# Designing a minibinder against adenosylmethionine decarboxylase

The starting design is a 94-residue minibinder that lays two helices against its target, adenosylmethionine decarboxylase from the Cyanobacteriota/Melainabacteria group.

Target sequence: MQLSSKQEVSNLQQHEFAGRHMLASYFNCDESTIKDAQRCLAALRNAAVAGGVNVVAENVHHFPNGAVTAILLLAESHASIHTYPEHRSCFIDFFTCGAGDLEEFDRVLKSELKPQTSEVKLVNRGIENNK

Starting design: HLSKKDKKAIKTIDFLIEIVNQIISSISQGFNKILNFLYAAKAEAEEEYGEGSKEAKILALIIELVKQLRHSIVDSFFLVKDFLEEKKEEIKSN

Computed backbone of the complex, before any changes:
Amino acid sequence: MQLSSKQEVSNLQQHEFAGRHMLASYFNCDESTIKDAQRCLAALRNAAVAGGVNVVAENVHHFPNGAVTAILLLAESHASIHTYPEHRSCFIDFFTCGAGDLEEFDRVLKSELKPQTSEVKLVNRGIENNK
Amino acid sequence: HLSKKDKKAIKTIDFLIEIVNQIISSISQGFNKILNFLYAAKAEAEEEYGEGSKEAKILALIIELVKQLRHSIVDSFFLVKDFLEEKKEEIKSN
């Protein structure tokens, strides 16, 4: 008995040129965390793995004023954080071409950074959006 | 200054942490597939029966229950990861 050809076509369509991008601002975060380069990197990694994406590489930079920039190279995407200690706030990017879950990424990252409020924008990207 | 034995223990802990990361990611990938199926089913129900229909609301409830299960499992493995990180820091503090 053969599997349905509809199921096989559906699996191939998951490789089309399409992506989802979370663009977020987290406000009034835990101050000690957003000044700590290793904690920011760990928070970003934890959120990525919880979202179901594989981390390939990472880098982090700690600025003299306490700001942190961290970035993850993911198998089909990226994630990043830029902290602003003077505003107790940060910018978050999470882009995924695959099945990564933006909501779970956001949930876990918020559990680490503990923002009081946030603004989250979700953007669909791909060939259809460019026509 | 870390001993040769301590350096080996840290390497072992780092390997275990990577295994836990892969477990979390793999479990989450499985849940993502289930949720994507449920989101598609909810969208079909909304088109056929309406956005406020009982069919759409039942699927929304199922989606929420699946998300709660994922949260519980993922958070449990983060506890294991936290334990491993704590043990690594204990060695580094010698």
């Amino acid at each position: 008995m053969q599997l349905s050809s509809k199921q096989e076509v559906s699996n191939l369509q998951q490789h089309e040129f399409a992506g989802r991008h979370m663009l977020a601002s987290y406000f009034n975060c835990d101050e000690s965390t957003i000044k700590d380069a290793q904690r920011c990197l760990a928070a970003l990694r934890n959120a990525a793995v919880a979202g179901g994406v594989n981390v390939v590489a990472e880098n982090v930079h700690h600025f003299p004023n306490g700001a942190v920039t961290a970035i993850l190279l993911l198998a089909e995407s990226h994630a990043s954080i830029h902290t602003y200690p003077e505003h107790r706030s940060c910018f978050i990017d999470f882009f995924t071409c695959g099945a990564g879950d933006l909501e779970e990424f956001d949930r876990v990252l918020k559990s680490e950074l503990k923002p009081q409020t946030s603004e989250v924008k979700l953007v669909n990207r791909g060939i259809e959006n460019n026509k | 200054h870390l001993s040769k034995k301590d350096k080996k223990a840290i390497k072992t802990i780092d390997f275990l942490i990577e295994i836990v990361n892969q477990i979390i990611s793999s479990i989450s990938q499985g849940f993502n597939k289930i949720l994507n199926f449920l989101y598609a089913a909810k969208a079909e129900a909304e088109e056929e029966y309406g956005e406020g229909s009982k069919e759409a609301k039942i699927l929304a409830l199922i989606i929420e229950l699946v998300k709660q299960l994922r949260h519980s499992i993922v958070d449990s493995f983060f506890l294991v990861k936290d334990f491993l990180e704590e043990k690594k820091e204990e060695i580094k503090s010698n």

All structures here are predicted, and every binding outcome is computed from them rather than measured.

On the binder's first helix, I24 rests against target V49, while S25, S28, Q29 and N32 hydrogen-bond along target A50 to N54, mostly to the backbone. On its second helix, K67, R70 and D75 form salt bridges with target E103, D101 and R107, respectively, and F78 lies against target N46, A50 and V108.

Each variant is built from and compared with the parent, the best design so far. Residues belong to the binder unless marked as the target's.

## Variant 1

Do I24M and K67Y weaken the interaction with the target?

Result: Yes, they weaken the predicted interaction, and the parent stays. M24 only grazes target V49, where isoleucine packs. Y67 trades the salt bridge with target E103 for a hydrogen bond to target D101. S25 and Q29 also lose their bonds to the target backbone, suggesting a less well seated first helix.

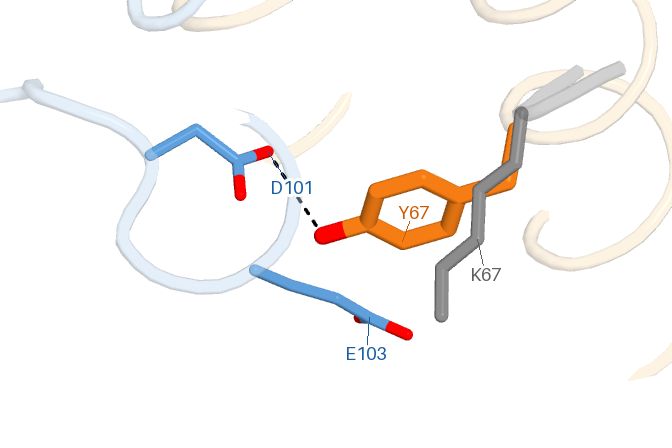
K67Y near target D101 and E103, with the old side chain gray, the new one orange and target residues blue. These views use one predicted model apiece and draw its polar contacts as dashes; the discussion ignores those that don't recur across predictions.

## Variant 2

How do N32G, R70Q and K81M rate as a change to binding?

Result: Harmful, most likely, according to the prediction, so the parent stays. In the parent, N32 bonds to the backbone of target G51 and A99, R70 pairs with target D101, and K81 bonds to target N46. The variant cannot be placed reliably on the target, and the cost of each mutation is unknown.

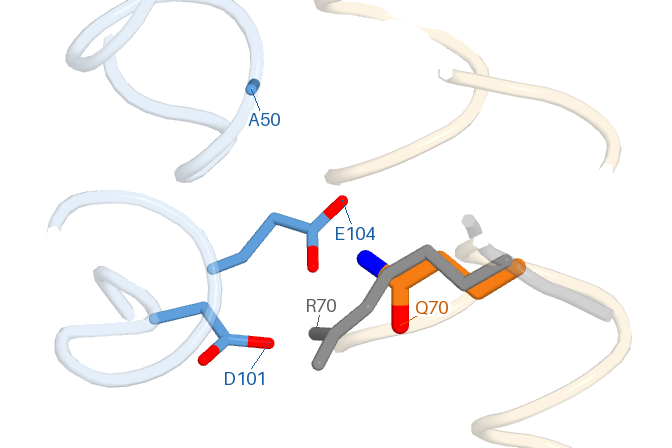
R70Q with target A50, D101 and E104.

## Variant 3

True or false: would N21L outperform the parent in binding the target?

Result: True, it is predicted to outperform it, and it becomes the parent. N21 brushes target R45 and V49, and leucine adds only a light touch on target N46. A nonpolar side chain may suit the neighboring valine, but S25 and Q29 lose hydrogen bonds, so the contacts do not explain the gain.

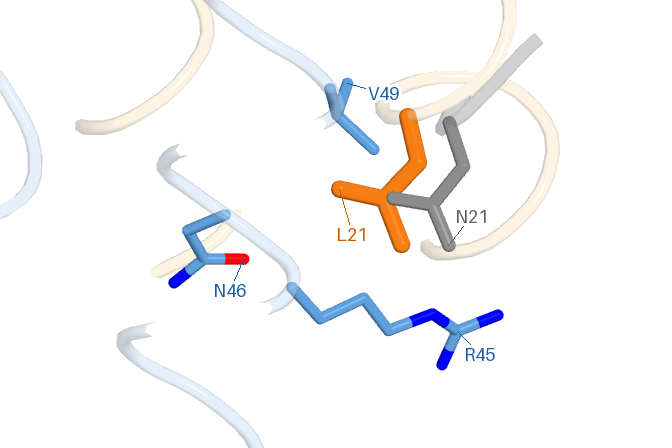
N21L beside target R45, N46 and V49.

## Variant 4

Is the effect of Q29R and D75G on affinity positive, negative, or null?

Result: Strongly negative in the prediction, and neither is kept. R29 gives up a hydrogen bond to target N54 but reaches target E76 and the backbone of target G52. G75 loses the salt bridge with target R107. That loss, or glycine's tendency to loosen a helix, may outweigh the new contacts.

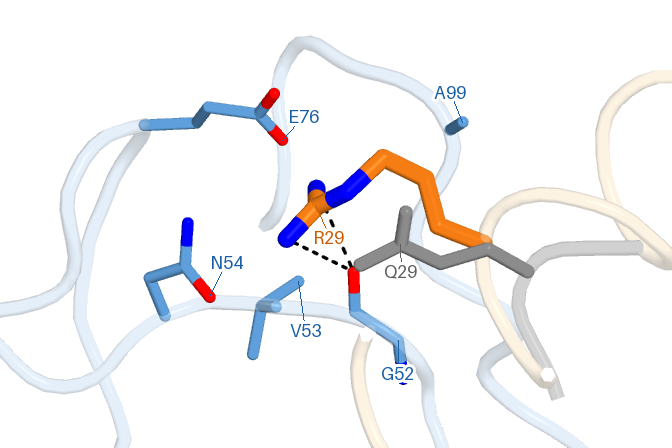
Q29R with target G52, N54 and E76.

## Variant 5

Do L35K and N36L weaken the interaction?

Result: No, the modelled interaction tightens, and both carry forward. L35 hardly meets target D101, whereas K35 forms a salt bridge with it. Position 36 loses a faint contact with target A99, and R70 gains a bond to the backbone of target A50. A positive charge beside an acidic loop plausibly helps, though neither mutation is tested alone.

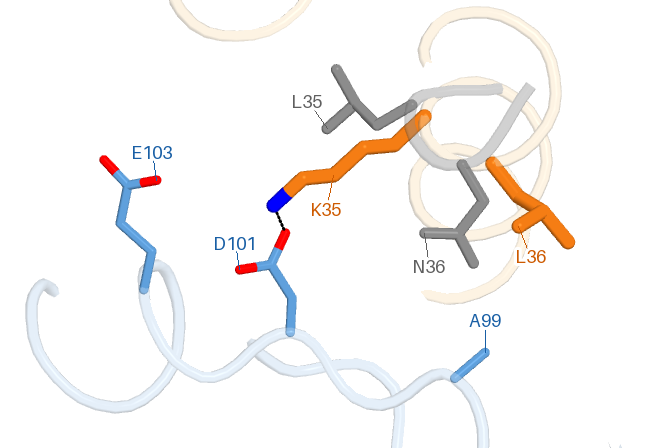
L35K and N36L near target A99, D101 and E103.

## Variant 6

How does E44R rate as a change to binding?

Result: Neutral, most likely, as computed, so the parent is unchanged. E44 forms a salt bridge with target K6, while arginine finds no lasting partner. The pair seems to contribute little, as is common when water competes for surface charges.

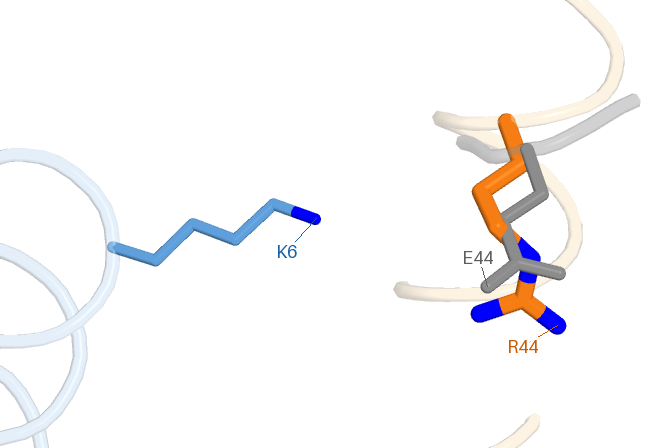
E44R and target K6.

## Variant 7

True or false: would S28G, K35Q and K81P together outperform the parent?

Result: False, the two are expected to tie, and the parent stays. G28 loses serine's bond to the backbone of target A50, Q35 holds target D101 by a hydrogen bond instead of a salt bridge, and P81 drops a slight contact with target N46. A neutral donor may be enough at position 35.

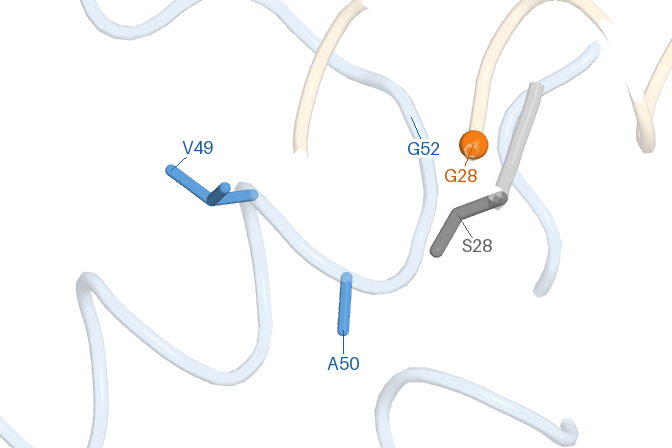
S28G beside target V49, A50 and G52.

## Variant 8

Is the effect of Q29L, K67R and F78Y on affinity positive, negative, or null?

Result: Negative, by a large predicted margin, and all are discarded. L29 cannot hydrogen-bond to target N54, while R67 preserves the bridge to target E103. Y78 bonds to the backbone of target N46 but loses phenylalanine's packing against target A50 and V108. Its hydroxyl may be a poor match for that nonpolar patch.

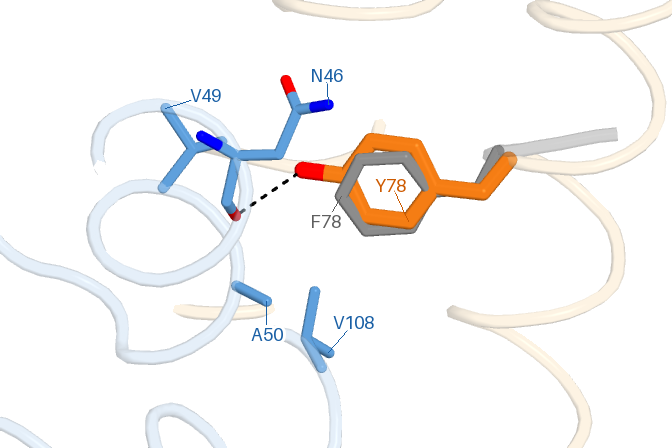
F78Y among target N46, V49, A50 and V108.

## Variant 9

Do R70Q, V74G and F78V weaken the interaction?

Result: Yes, predicted binding is far weaker, and the parent stays. The mutations remove the charge paired with target D101, a valine lightly touching target A50 and R107, and the ring against target V108. No dependable bound arrangement emerges, perhaps because the second helix gives up so much at once.

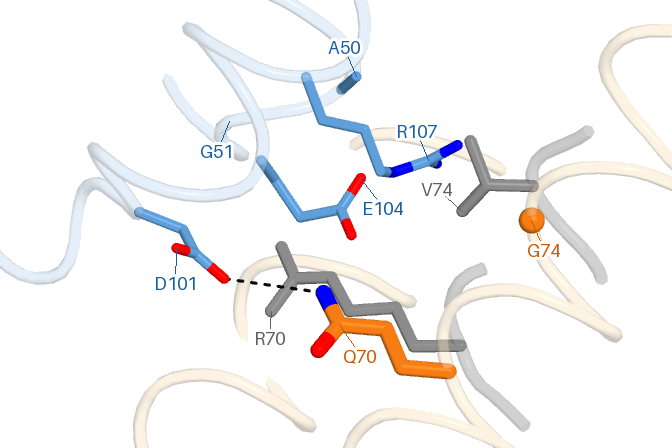
R70Q and V74G with target A50, D101, E104 and R107.

## Variant 10

How do E18W, K35E and D75E rate as a change to binding?

Result: Very harmful, most likely, in the model, and none is kept. W18 loses a salt bridge with target R45, while E75 retains the one with target R107. E35 puts a negative charge beside target D101, lysine's former partner. Repulsion there is a plausible contributor, and new contacts near the target's N-terminus do not compensate.

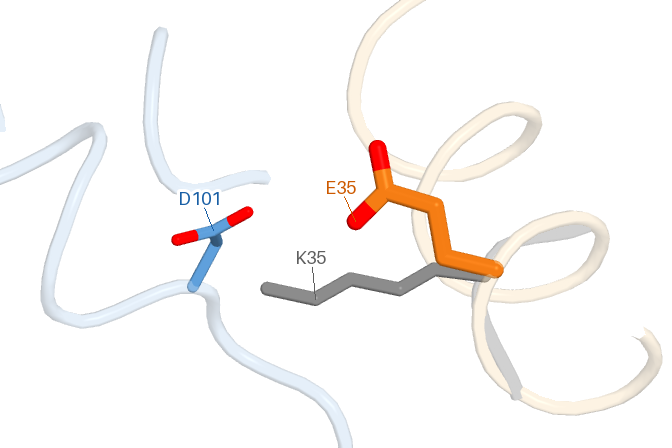
K35E beside target D101, with the parent laid onto the variant's pose.

## Variant 11

True or false: would K67G outperform the parent?

Result: False, the prediction is a tie, and the parent remains. Glycine removes the salt bridge with target E103 and puts nothing in its place. Because this mutation comes alone, it is good evidence that the bridge is dispensable.

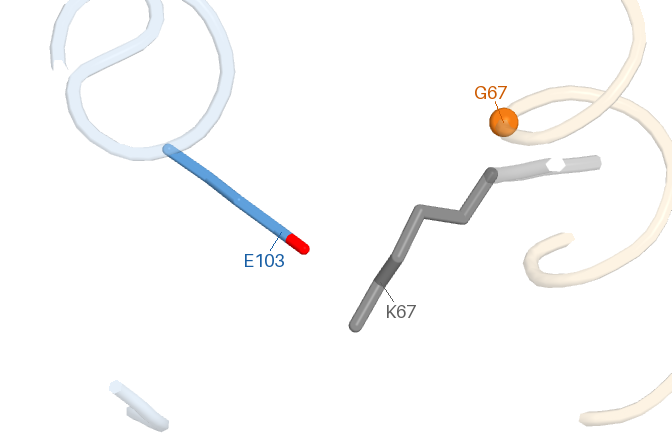
K67G and target E103.

## Variant 12

Is the effect of E44D and R70M on affinity positive, negative, or null?

Result: Sharply negative, as computed, so both are dropped. D44 loses the bridge to target K6, a loss tolerated in variant 6, which points to R70M. Methionine still lies against target E104 but cannot pair with target D101 or bond to the backbone of target A50. Q29 and N32 also lose hydrogen bonds to target N54 and G51.

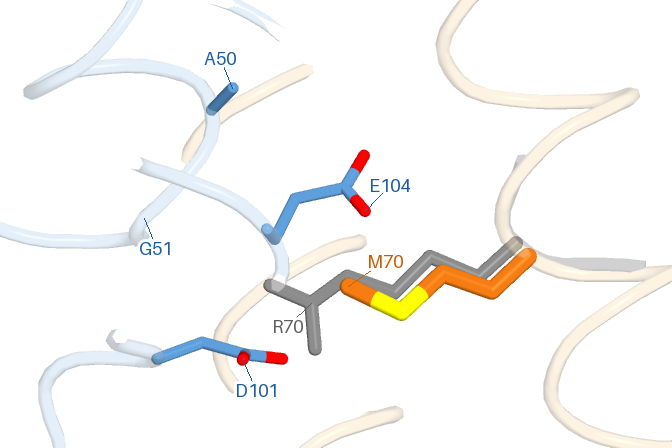
R70M with target A50, D101 and E104.

## Variant 13

Does N32Y weaken the interaction?

Result: Yes, it greatly weakens the modelled interaction, and N32 stays. Asparagine links two target loops through the backbone of target G51 and A99. Tyrosine loses both bonds, instead reaching target R20 and leaning on target A99 and D101. The site appears to need a compact amide more than a large ring.

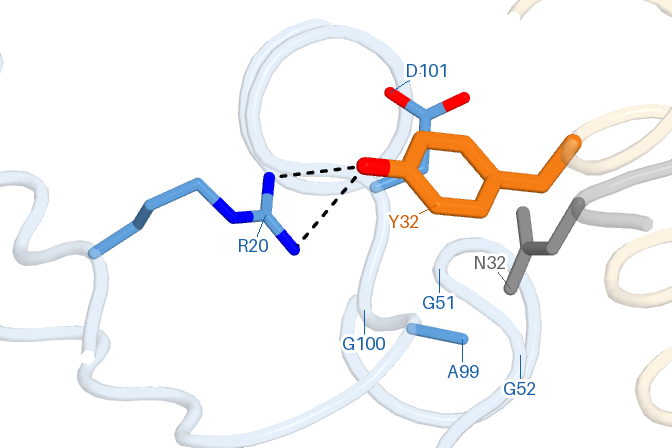
N32Y among target R20, G51, A99 and D101.

## Variant 14

How do L21F, E44R and R70Q rate as a change to binding?

Result: Harmful, most likely, by prediction, and the parent stands. F21 packs more fully than leucine, against target R45 and V49, and R44 again lets go of target K6. Q70 only skims target A50, D101 and E104. Shorter and uncharged, glutamine probably cannot stand in for arginine.

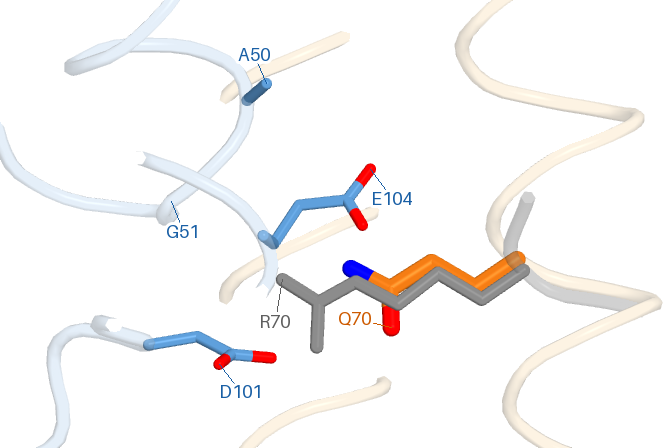
R70Q near target A50, G51, D101 and E104.

## Variant 15

True or false: would K67A outperform the parent?

Result: False, their computed binding is about equal, so the parent stays. Alanine loses the salt bridge with target E103, which K35 picks up. As with glycine, the result suggests that position 67 needs no charge.

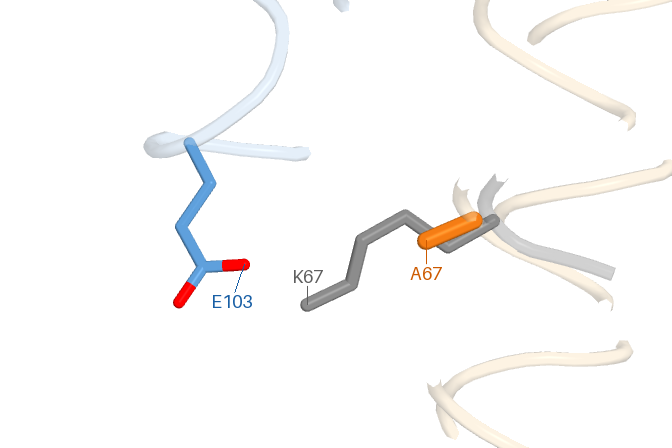
K67A and target E103.

## Variant 16

Is the effect of N32F, K35R and D75I on affinity positive, negative, or null?

Result: Heavily negative in the prediction, and none carries forward. The variant's placement is too uncertain to read contacts. R35 keeps its charge, but F32 lacks the amide that bonds to target G51 and A99, and I75 cannot form a salt bridge with target R107. Variant 13 makes the ring at position 32 a suspect.

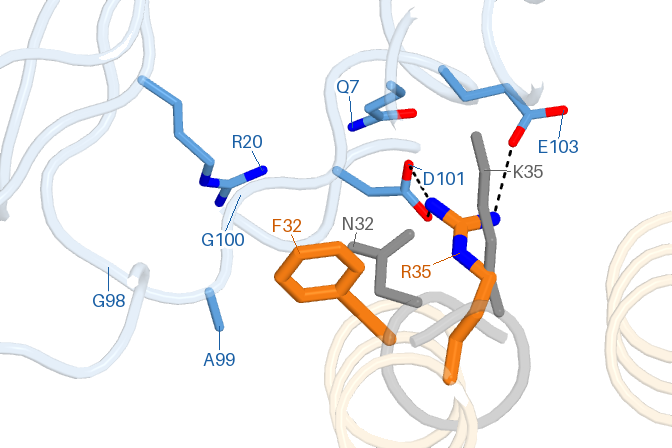
N32F and K35R near target R20, A99, D101 and E103.

## Variant 17

Do I24W, K67Y and R70K weaken the interaction?

Result: Yes, the expected interaction is much weaker, and the parent is retained. No trustworthy pose is available to explain why. Tryptophan may crowd the spot where I24 meets target V49, Y67 lacks the charge that pairs with target E103, and lysine may not span target A50 and D101 as arginine's broad tip does.

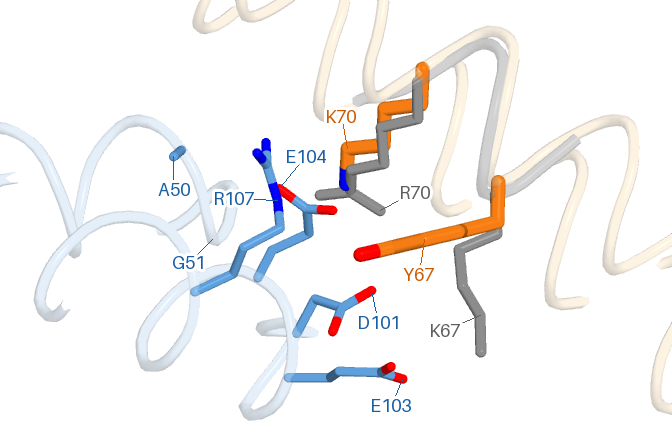
R70K and K67Y near target A50, D101, E103 and E104, with the variant laid onto the parent's pose.

## Variant 18

How do T12I, S25N and A43V rate as a change to binding?

Result: Beneficial, most likely, as predicted, and all three are kept. S25 makes only glancing contact in the parent, whereas the longer N25 hydrogen-bonds to the backbone of target V49 and V53. Positions 12 and 43 have no lasting target contact before or after. The new bonds are a plausible explanation, though the other mutations could act through the binder's fold.

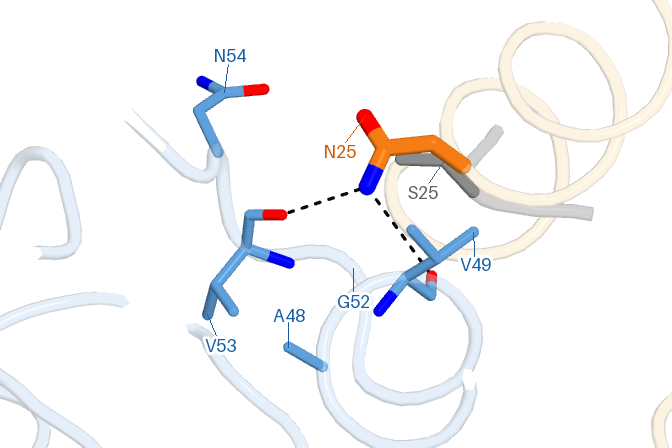
S25N beside target V49, G52, V53 and N54.

## What this target wants from a binder

The best design is variant 18, predicted to bind far better than the start. It carries T12I, N21L, S25N, L35K, N36L and A43V.

Final design: HLSKKDKKAIKIIDFLIEIVLQIINSISQGFNKIKLFLYAAKVEAEEEYGEGSKEAKILALIIELVKQLRHSIVDSFFLVKDFLEEKKEEIKSN

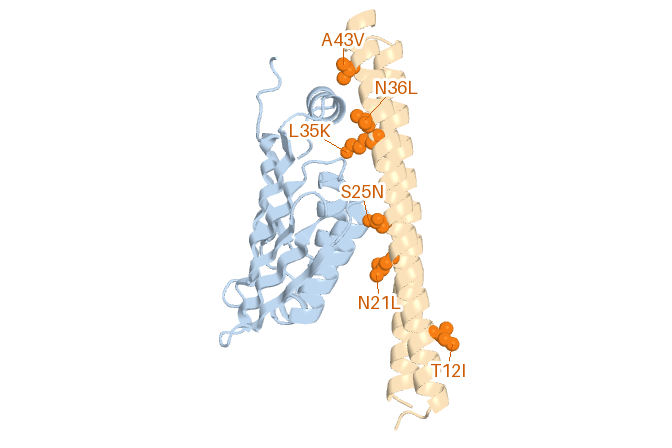
The final complex, with the target pale blue, the binder pale orange and side chains that differ from the start as orange spheres.

On the first helix, the predictions favor compact polar side chains that bond to the target's backbone. N32, linking target G51 and A99, is the clearest case, and N25 appears to play a similar part. They also favor leucine over asparagine at 21, and lysine or perhaps glutamine at 35, facing target D101. I24 and Q29 seem worth keeping, though neither is changed alone.

On the second helix, the predictions favor arginine at 70 for target A50, D101 and E104, aspartate at 75 for target R107, and phenylalanine at 78 for target A50 and V108. Every variant that replaces one of these fares worse, although each includes other mutations. The salt bridges from positions 44 and 67 appear optional.

The predictions argue against an aromatic ring at 32 and, less directly, against a negative charge at 35, a hydroxylated or smaller side chain at 78, and glutamine, methionine or even lysine at 70.